Student: What is the target, and where does the binder sit?

Tutor: It is an acyl-CoA dehydrogenase/oxidase C-terminal domain-containing protein from Halieaceae. The site is a largely helical surface, with nonpolar patches bordered by charged side chains. Structures and outcomes here are computed rather than measured, with each gain or loss reflecting how a structure predictor rates that variant's interface.

Student: Here is the target: MRLIALAAEAVGIMGVLNAKTLEYTKTREQFGVAIGSYQALQHRMVDTMMAYEQSKSLLFKALCEYKQDPAMAAETVHALKVLIDRNGKHVFGEAIQMHGGMGMTDELDIGHYAKRLMMINTTFGDANYHRNRFIETAYAA

And the starting 64-residue minibinder, our first parent: SLKEKVEKLIKDFTPEEKEFFSKVSSHVMEVLAEIGVKISDEDKLEIFEHIAEGTRETFKELNS

Backbone model:
Amino acid sequence: MRLIALAAEAVGIMGVLNAKTLEYTKTREQFGVAIGSYQALQHRMVDTMMAYEQSKSLLFKALCEYKQDPAMAAETVHALKVLIDRNGKHVFGEAIQMHGGMGMTDELDIGHYAKRLMMINTTFGDANYHRNRFIETAYAA
Amino acid sequence: SLKEKVEKLIKDFTPEEKEFFSKVSSHVMEVLAEIGVKISDEDKLEIFEHIAEGTRETFKELNS
């Protein structure tokens, strides 16, 4: 349950970062136009939303398996930890770049969410550890 | 109640810590509701305890 709880927290943080970044792109203007109207930024926002949705889907699978039998969830939990590392880095990297690279606004606010997400990615093993555990579990039969 | 237990959990938090906890917890609850897996109040409390500990670690000073 502890790994699943950390993963749920990570997915929640990705949600916070995506929501803050989306609102920022709608209100911040550059060249008299809200930056969220530029096609390139819209594409990047879709990518971070897809990363968030993908992470939610795997969290759902892990929760369902854990409720049936905690041992069933082991393989999925390792994959989940690897996924939230990759998708978490993507989401907070985009959030920082969109908030901090252009302005003097609350970089400290999103910085706390990014800091916690990075801490989660190293708690109870990093992505390499869980990638190796997933491979061992998948091929142990 | 779950609300009362959560409020006791964060009673000593600074305004910044309470905001961080509230935002993360709100999004986690939205995720759990969208997922649709029934989560007991006891399991929810365990998740909130984890978020509260994560909040403390996030705002912890580095002067040790």

How does F20N/V24T/V31F fare?

Tutor: It is far less likely to bind, by the model, which finds no reliable pose. All three sit in binder helix 2. In the parent, Phe20 rests on target His112, Tyr113 and Arg116, Val24 on Ile13 and Tyr113, and Val31 on Val11, Tyr52 and Lys56. Added polarity or crowding could be responsible.

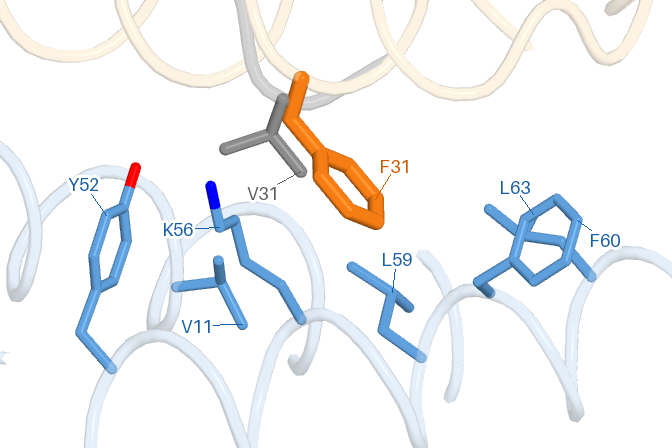
V31F beside target Val11, Tyr52 and Lys56, with the old side chain gray, the new one orange and target residues blue. In every panel, a dashed line is a polar contact in that particular model; some don't hold up in repeat predictions, and the text doesn't count them.

Student: What about E34Y/K38W/T58N?

Tutor: It scores about level with the parent, which stays. Binder position 34 trades a salt bridge with target Lys56 for packing on Phe60, while binder Glu30 picks up Lys56. In the binder's loop, Trp38 loses the backbone hydrogen bond to target Lys67. In helix 3, Asn58 hydrogen-bonds to the target backbone at His112, whereas Thr58 had a backbone bond with Lys115. These exchanges may cancel.

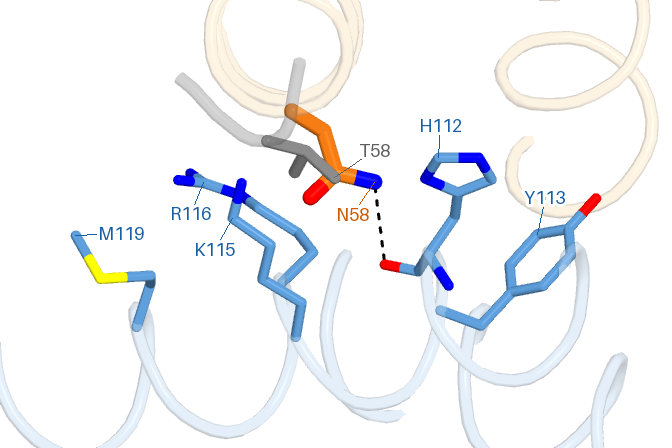
T58N near target His112, Lys115 and Arg116.

Student: And V24A/L32Q/E57Q?

Tutor: The predicted effect is strongly negative, with no dependable placement. Binder Leu32 only grazed target Leu63, and Glu57 lay against Met119. Alanine at 24 may be too short to fill the space by target Ile13 and Tyr113.

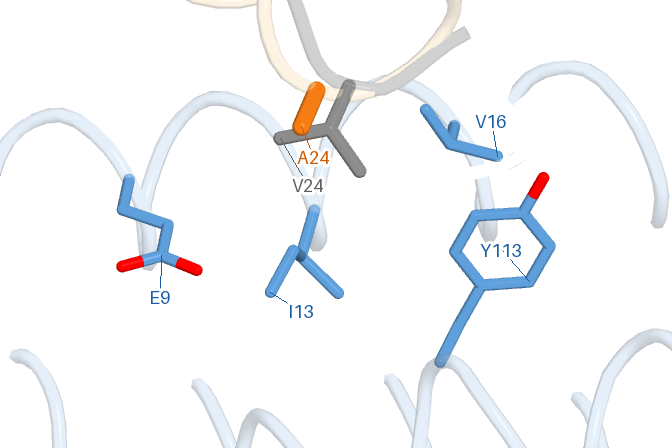
V24A, laid onto the parent's pose, near target Ile13 and Tyr113.

Student: What does F20L/V37A/F59Y do?

Tutor: It underperforms badly in silico, and the pose is uncertain. Binder Val37 had touched target Phe60, and Phe59 had touched His112. Leucine at 20 stays nonpolar but lacks the flat ring that may suit target His112, Tyr113 and Arg116.

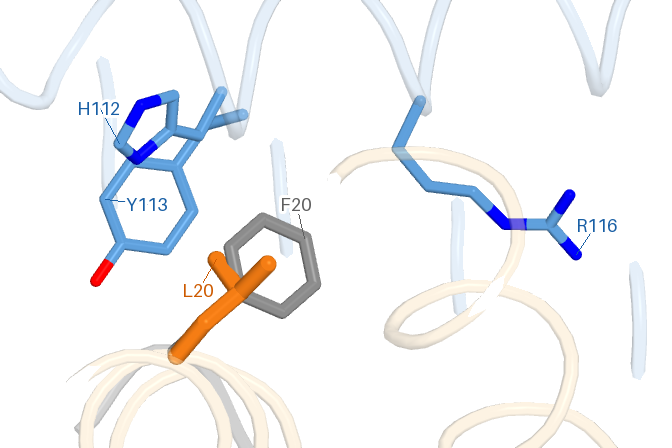
F20L facing target His112, Tyr113 and Arg116.

Student: How about V24I/L32A/E46F?

Tutor: It scores below the parent. Binder Ile24 adds target Glu9 and Gly12 to its neighbours, and Phe46 reaches beyond Met1 to Arg2 and Ala5. Binder Ala32 loses its faint touch on target Leu63, and Glu57 leaves Met119. Extra contacts need not mean a better fit, and these don't explain the drop.

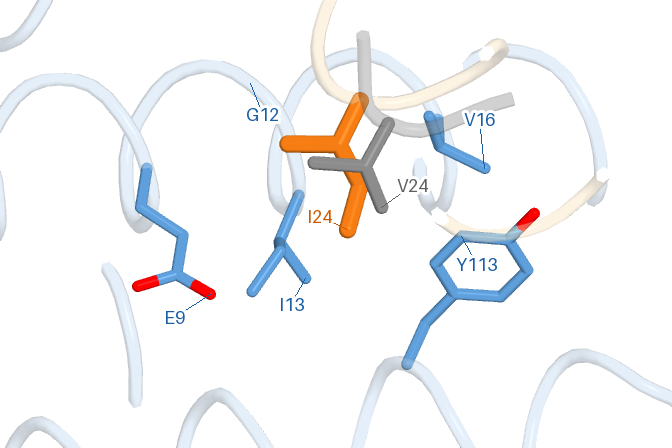
V24I among target Glu9, Gly12, Ile13 and Tyr113.

Student: What happens with V28N/I35K/T58D?

Tutor: Predicted binding falls sharply, and the model cannot place the binder with confidence. In helix 2, Val28 had covered target Ala8, and Ile35 had covered Leu59 and Phe60. Polar or charged groups probably suit those greasy surfaces poorly, though Asp58 could also contribute.

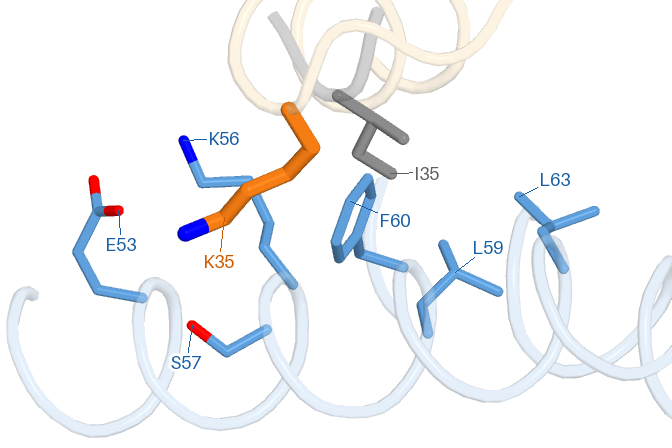
I35K, laid onto the parent's pose, near target Leu59 and Phe60.

Student: And K23V/V31I/L32V?

Tutor: This candidate outperforms the parent in silico and replaces it. Binder Lys23 sat close to target Lys20; valine removes that likely repulsion and packs on Val16 as well as Tyr113. Binder Ile31 keeps target Val11, Tyr52 and Lys56, while Val32 has no lasting contact. Binder Ile35 also gains target Leu63. Charge relief is a plausible explanation, but no change is isolated.

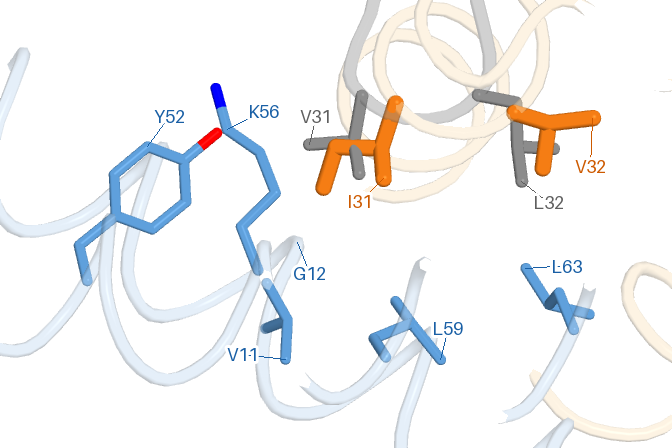
V31I and L32V near target Val11, Tyr52, Lys56 and Leu63.

Student: What of E34Q/E57A/T58D?

Tutor: It scores far below the new parent, without a trustworthy pose. Binder Gln34 cannot form the salt bridge to target Lys56, while Glu57 had only brushed the target. Aspartate at 58 might seem suited to target Lys115 and Arg116, but it lacks threonine's methyl group for packing, and both candidates carrying it lose their pose.

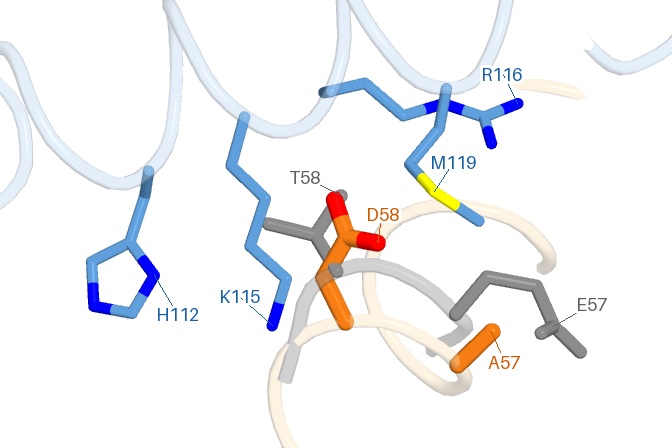
T58D and E57A near target His112, Lys115, Arg116 and Met119.

Student: How does E19A/K38L/D43Y do?

Tutor: It is predicted to diminish binding greatly. Binder Ala19 gives up a marginal contact with target Tyr113, Leu38 loses the backbone hydrogen bond to Lys67, and Tyr43, in helix 3, touches Met1 as aspartate did. Binder Ile35 also leaves target Leu63. The loop region may be shifting, but the contacts hardly explain so large a loss.

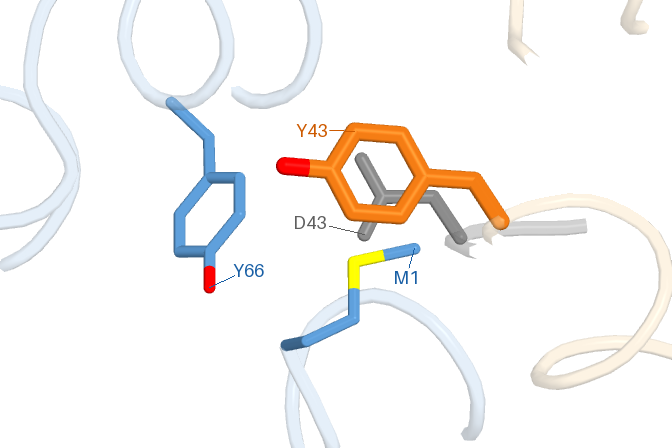
D43Y near target Met1 and Tyr66.

Student: And F20L/I35E/H50I?

Tutor: Binding is much less likely, by the model, and no convincing pose emerges. The binder again loses the Phe20 ring, and Glu35 brings charge to a position that faced target Phe60 and Leu63. Binder Ile50 cannot reproduce histidine's hydrogen bond to target Glu9. Any of these could matter.

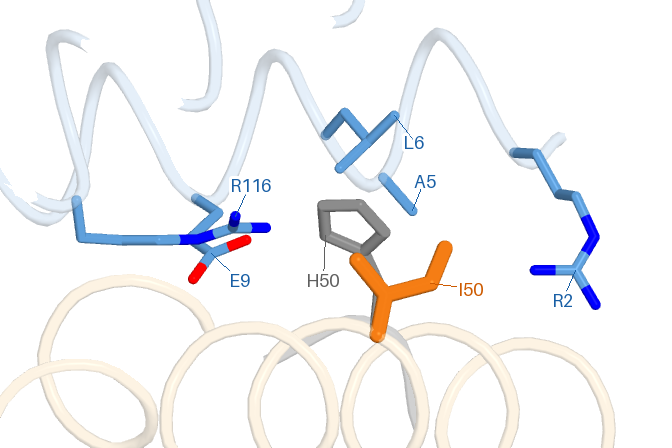
H50I near target Ala5, Leu6 and Glu9.

Student: What about V37A/H50V/F59I?

Tutor: The predicted effect is positive, and this becomes the parent. Binder Val50 packs on target Arg2, Ala5 and Leu6, so the Glu9 hydrogen bond appears dispensable. Binder Ala37 lets go of target Lys67, and Ile59 keeps His112. Elsewhere, binder Glu53 forms a salt bridge with target Arg2, and Ile39 meets Leu63. Smaller side chains may let helix 3 settle better.

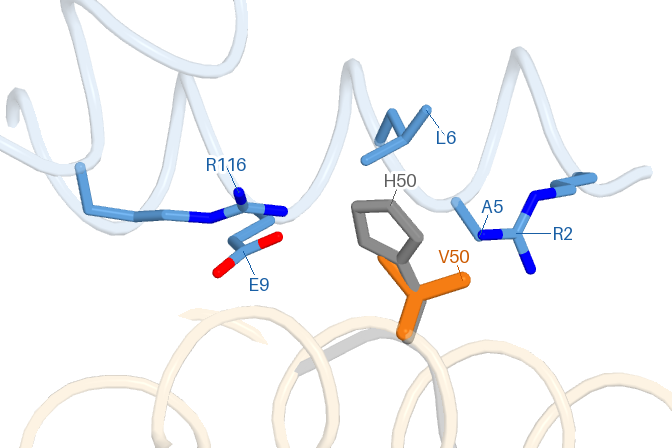
H50V beside target Arg2, Ala5 and Leu6.

Student: How does E16Y/D43W/T58N compare?

Tutor: It underperforms by a wide margin in silico. Binder Tyr16 keeps glutamate's hydrogen bond to target His112, Trp43 adds Tyr66 to Met1, and Asn58 bonds to the His112 backbone but stops packing on Lys115. Binder Ile39 and Ile59 lose their contacts. Asn58 appeared earlier in a neutral candidate, so the bulky additions or the altered parent may matter.

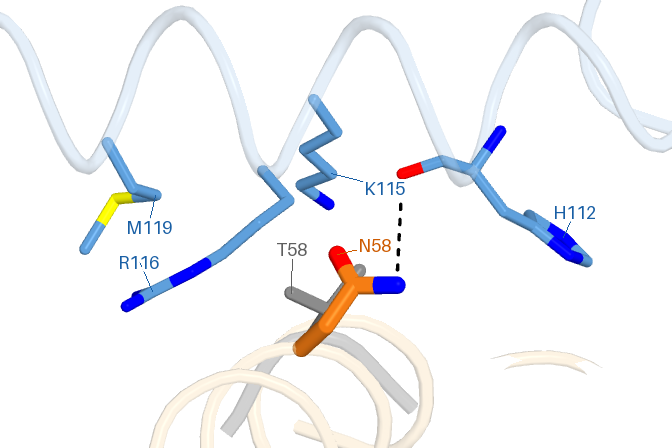
T58N near target His112, Lys115 and Arg116.

Student: And D43S/E57Q/E61L?

Tutor: This scores well below the parent, a large drop. Binder Ser43 scarcely reaches target Met1, Gln57 hydrogen-bonds to Arg116, and Leu61 moves from Lys115 to Met119. All three changes remove negative charge from helix 3, which may weaken its attraction to target Lys115 and Arg116.

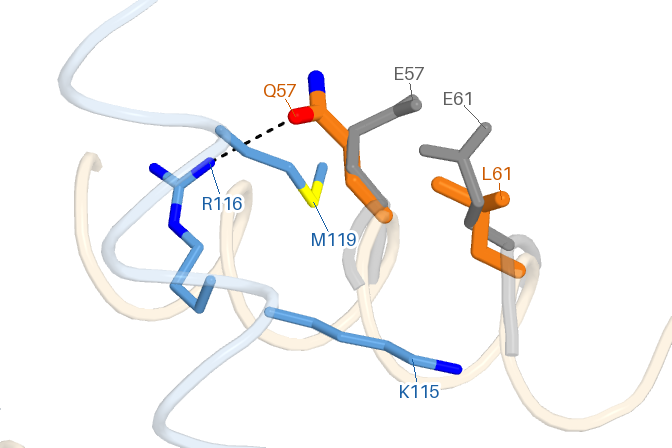
E61L and E57Q near target Lys115, Arg116 and Met119.

Student: What does E16F/K38A/D43N give?

Tutor: A strongly negative predicted effect, with the binding mode unresolved. Binder Phe16 cannot make glutamate's side-chain hydrogen bond to target His112. Binder Lys38 had only skimmed target Lys67, and Asn43 removes the charge from a residue beside Met1. Every candidate replacing Asp43 fares badly, though always with other changes.

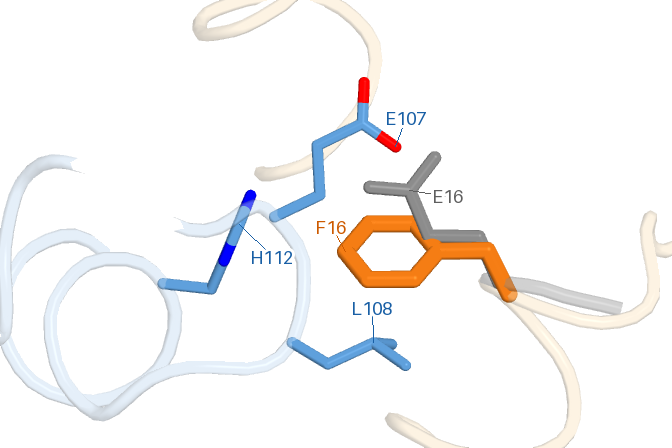
E16F near target Glu107, Leu108 and His112.

Student: How about V23F/I31M/I35L?

Tutor: It is predicted to diminish binding. Binder Phe23 keeps target Tyr113 but loses Val16. Binder Met31 swaps target Tyr52 for Ala8 and Leu59, and Leu35 keeps Phe60 but loses Leu63. All remain nonpolar, so shape is the likelier problem.

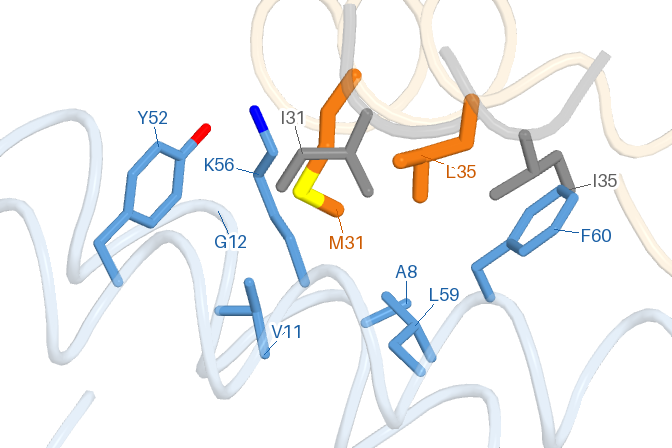
I31M and I35L near target Val11, Tyr52, Lys56, Leu59 and Phe60.

Student: And H27A/V28T/I35A?

Tutor: It is predicted to boost binding and becomes the parent. Binder Ala27 keeps target Gly12 while giving up Gly15 and Val16, Thr28 adds Glu9 to Ala8, and Ala35 still reaches Phe60 and Leu63. Binder Ala37 now meets target Leu63 and Cys64, although positions 58 and 59 leave His112. Trimming helix 2 may let it lie closer to the target.

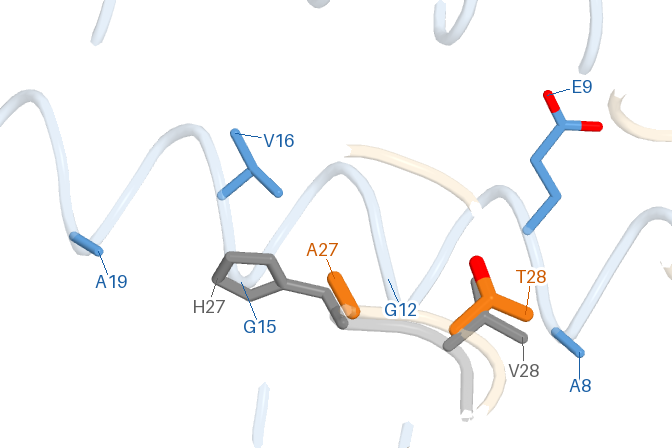
H27A and V28T near target Ala8, Glu9 and Gly12.

Student: Which design is best overall?

Tutor: That one, combining K23V/V31I/L32V, V37A/H50V/F59I and H27A/V28T/I35A. It scores far above the start, with a confidently predicted interface: SLKEKVEKLIKDFTPEEKEFFSVVSSATMEIVAEAGAKISDEDKLEIFEVIAEGTRETIKELNS

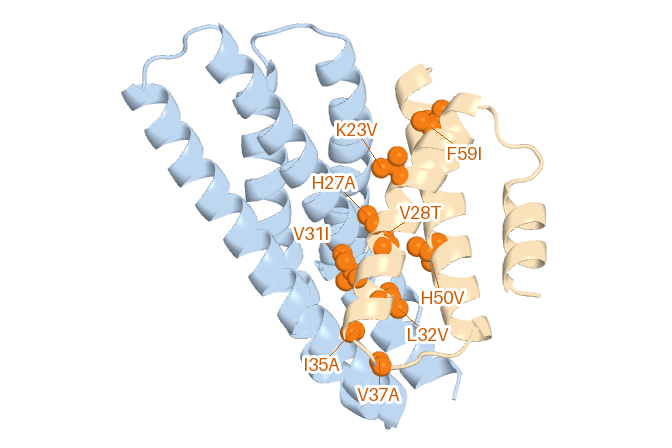
The final complex, with the target pale blue, the binder pale orange and side chains that differ from the start as orange spheres.

Student: So what does this target want from a binder?

Tutor: Since changes came in groups, individual preferences are inferences. The predictions favor a snug, mostly nonpolar helix 2: Phe20 against target His112, Tyr113 and Arg116, valines at 23 and 24 beside Tyr113, and Ile31 against Val11, Tyr52 and Lys56. They favor small side chains at binder positions 27, 28, 35 and 37, facing the target's Ala8 to Gly12 stretch and its Phe60 and Leu63 patch.

In helix 3, they favor Ile47 and Val50 over target Ala5, Thr58 against Lys115 and Arg116, and keeping Asp43. Binder glutamates 34, 53, 57 and 61 pair with target Lys56, Arg2, Arg116 and Lys115, respectively. The predictions argue against losing the ring at binder position 20, putting charge at 35 or aspartate at 58, and adding bulk merely to gain contacts.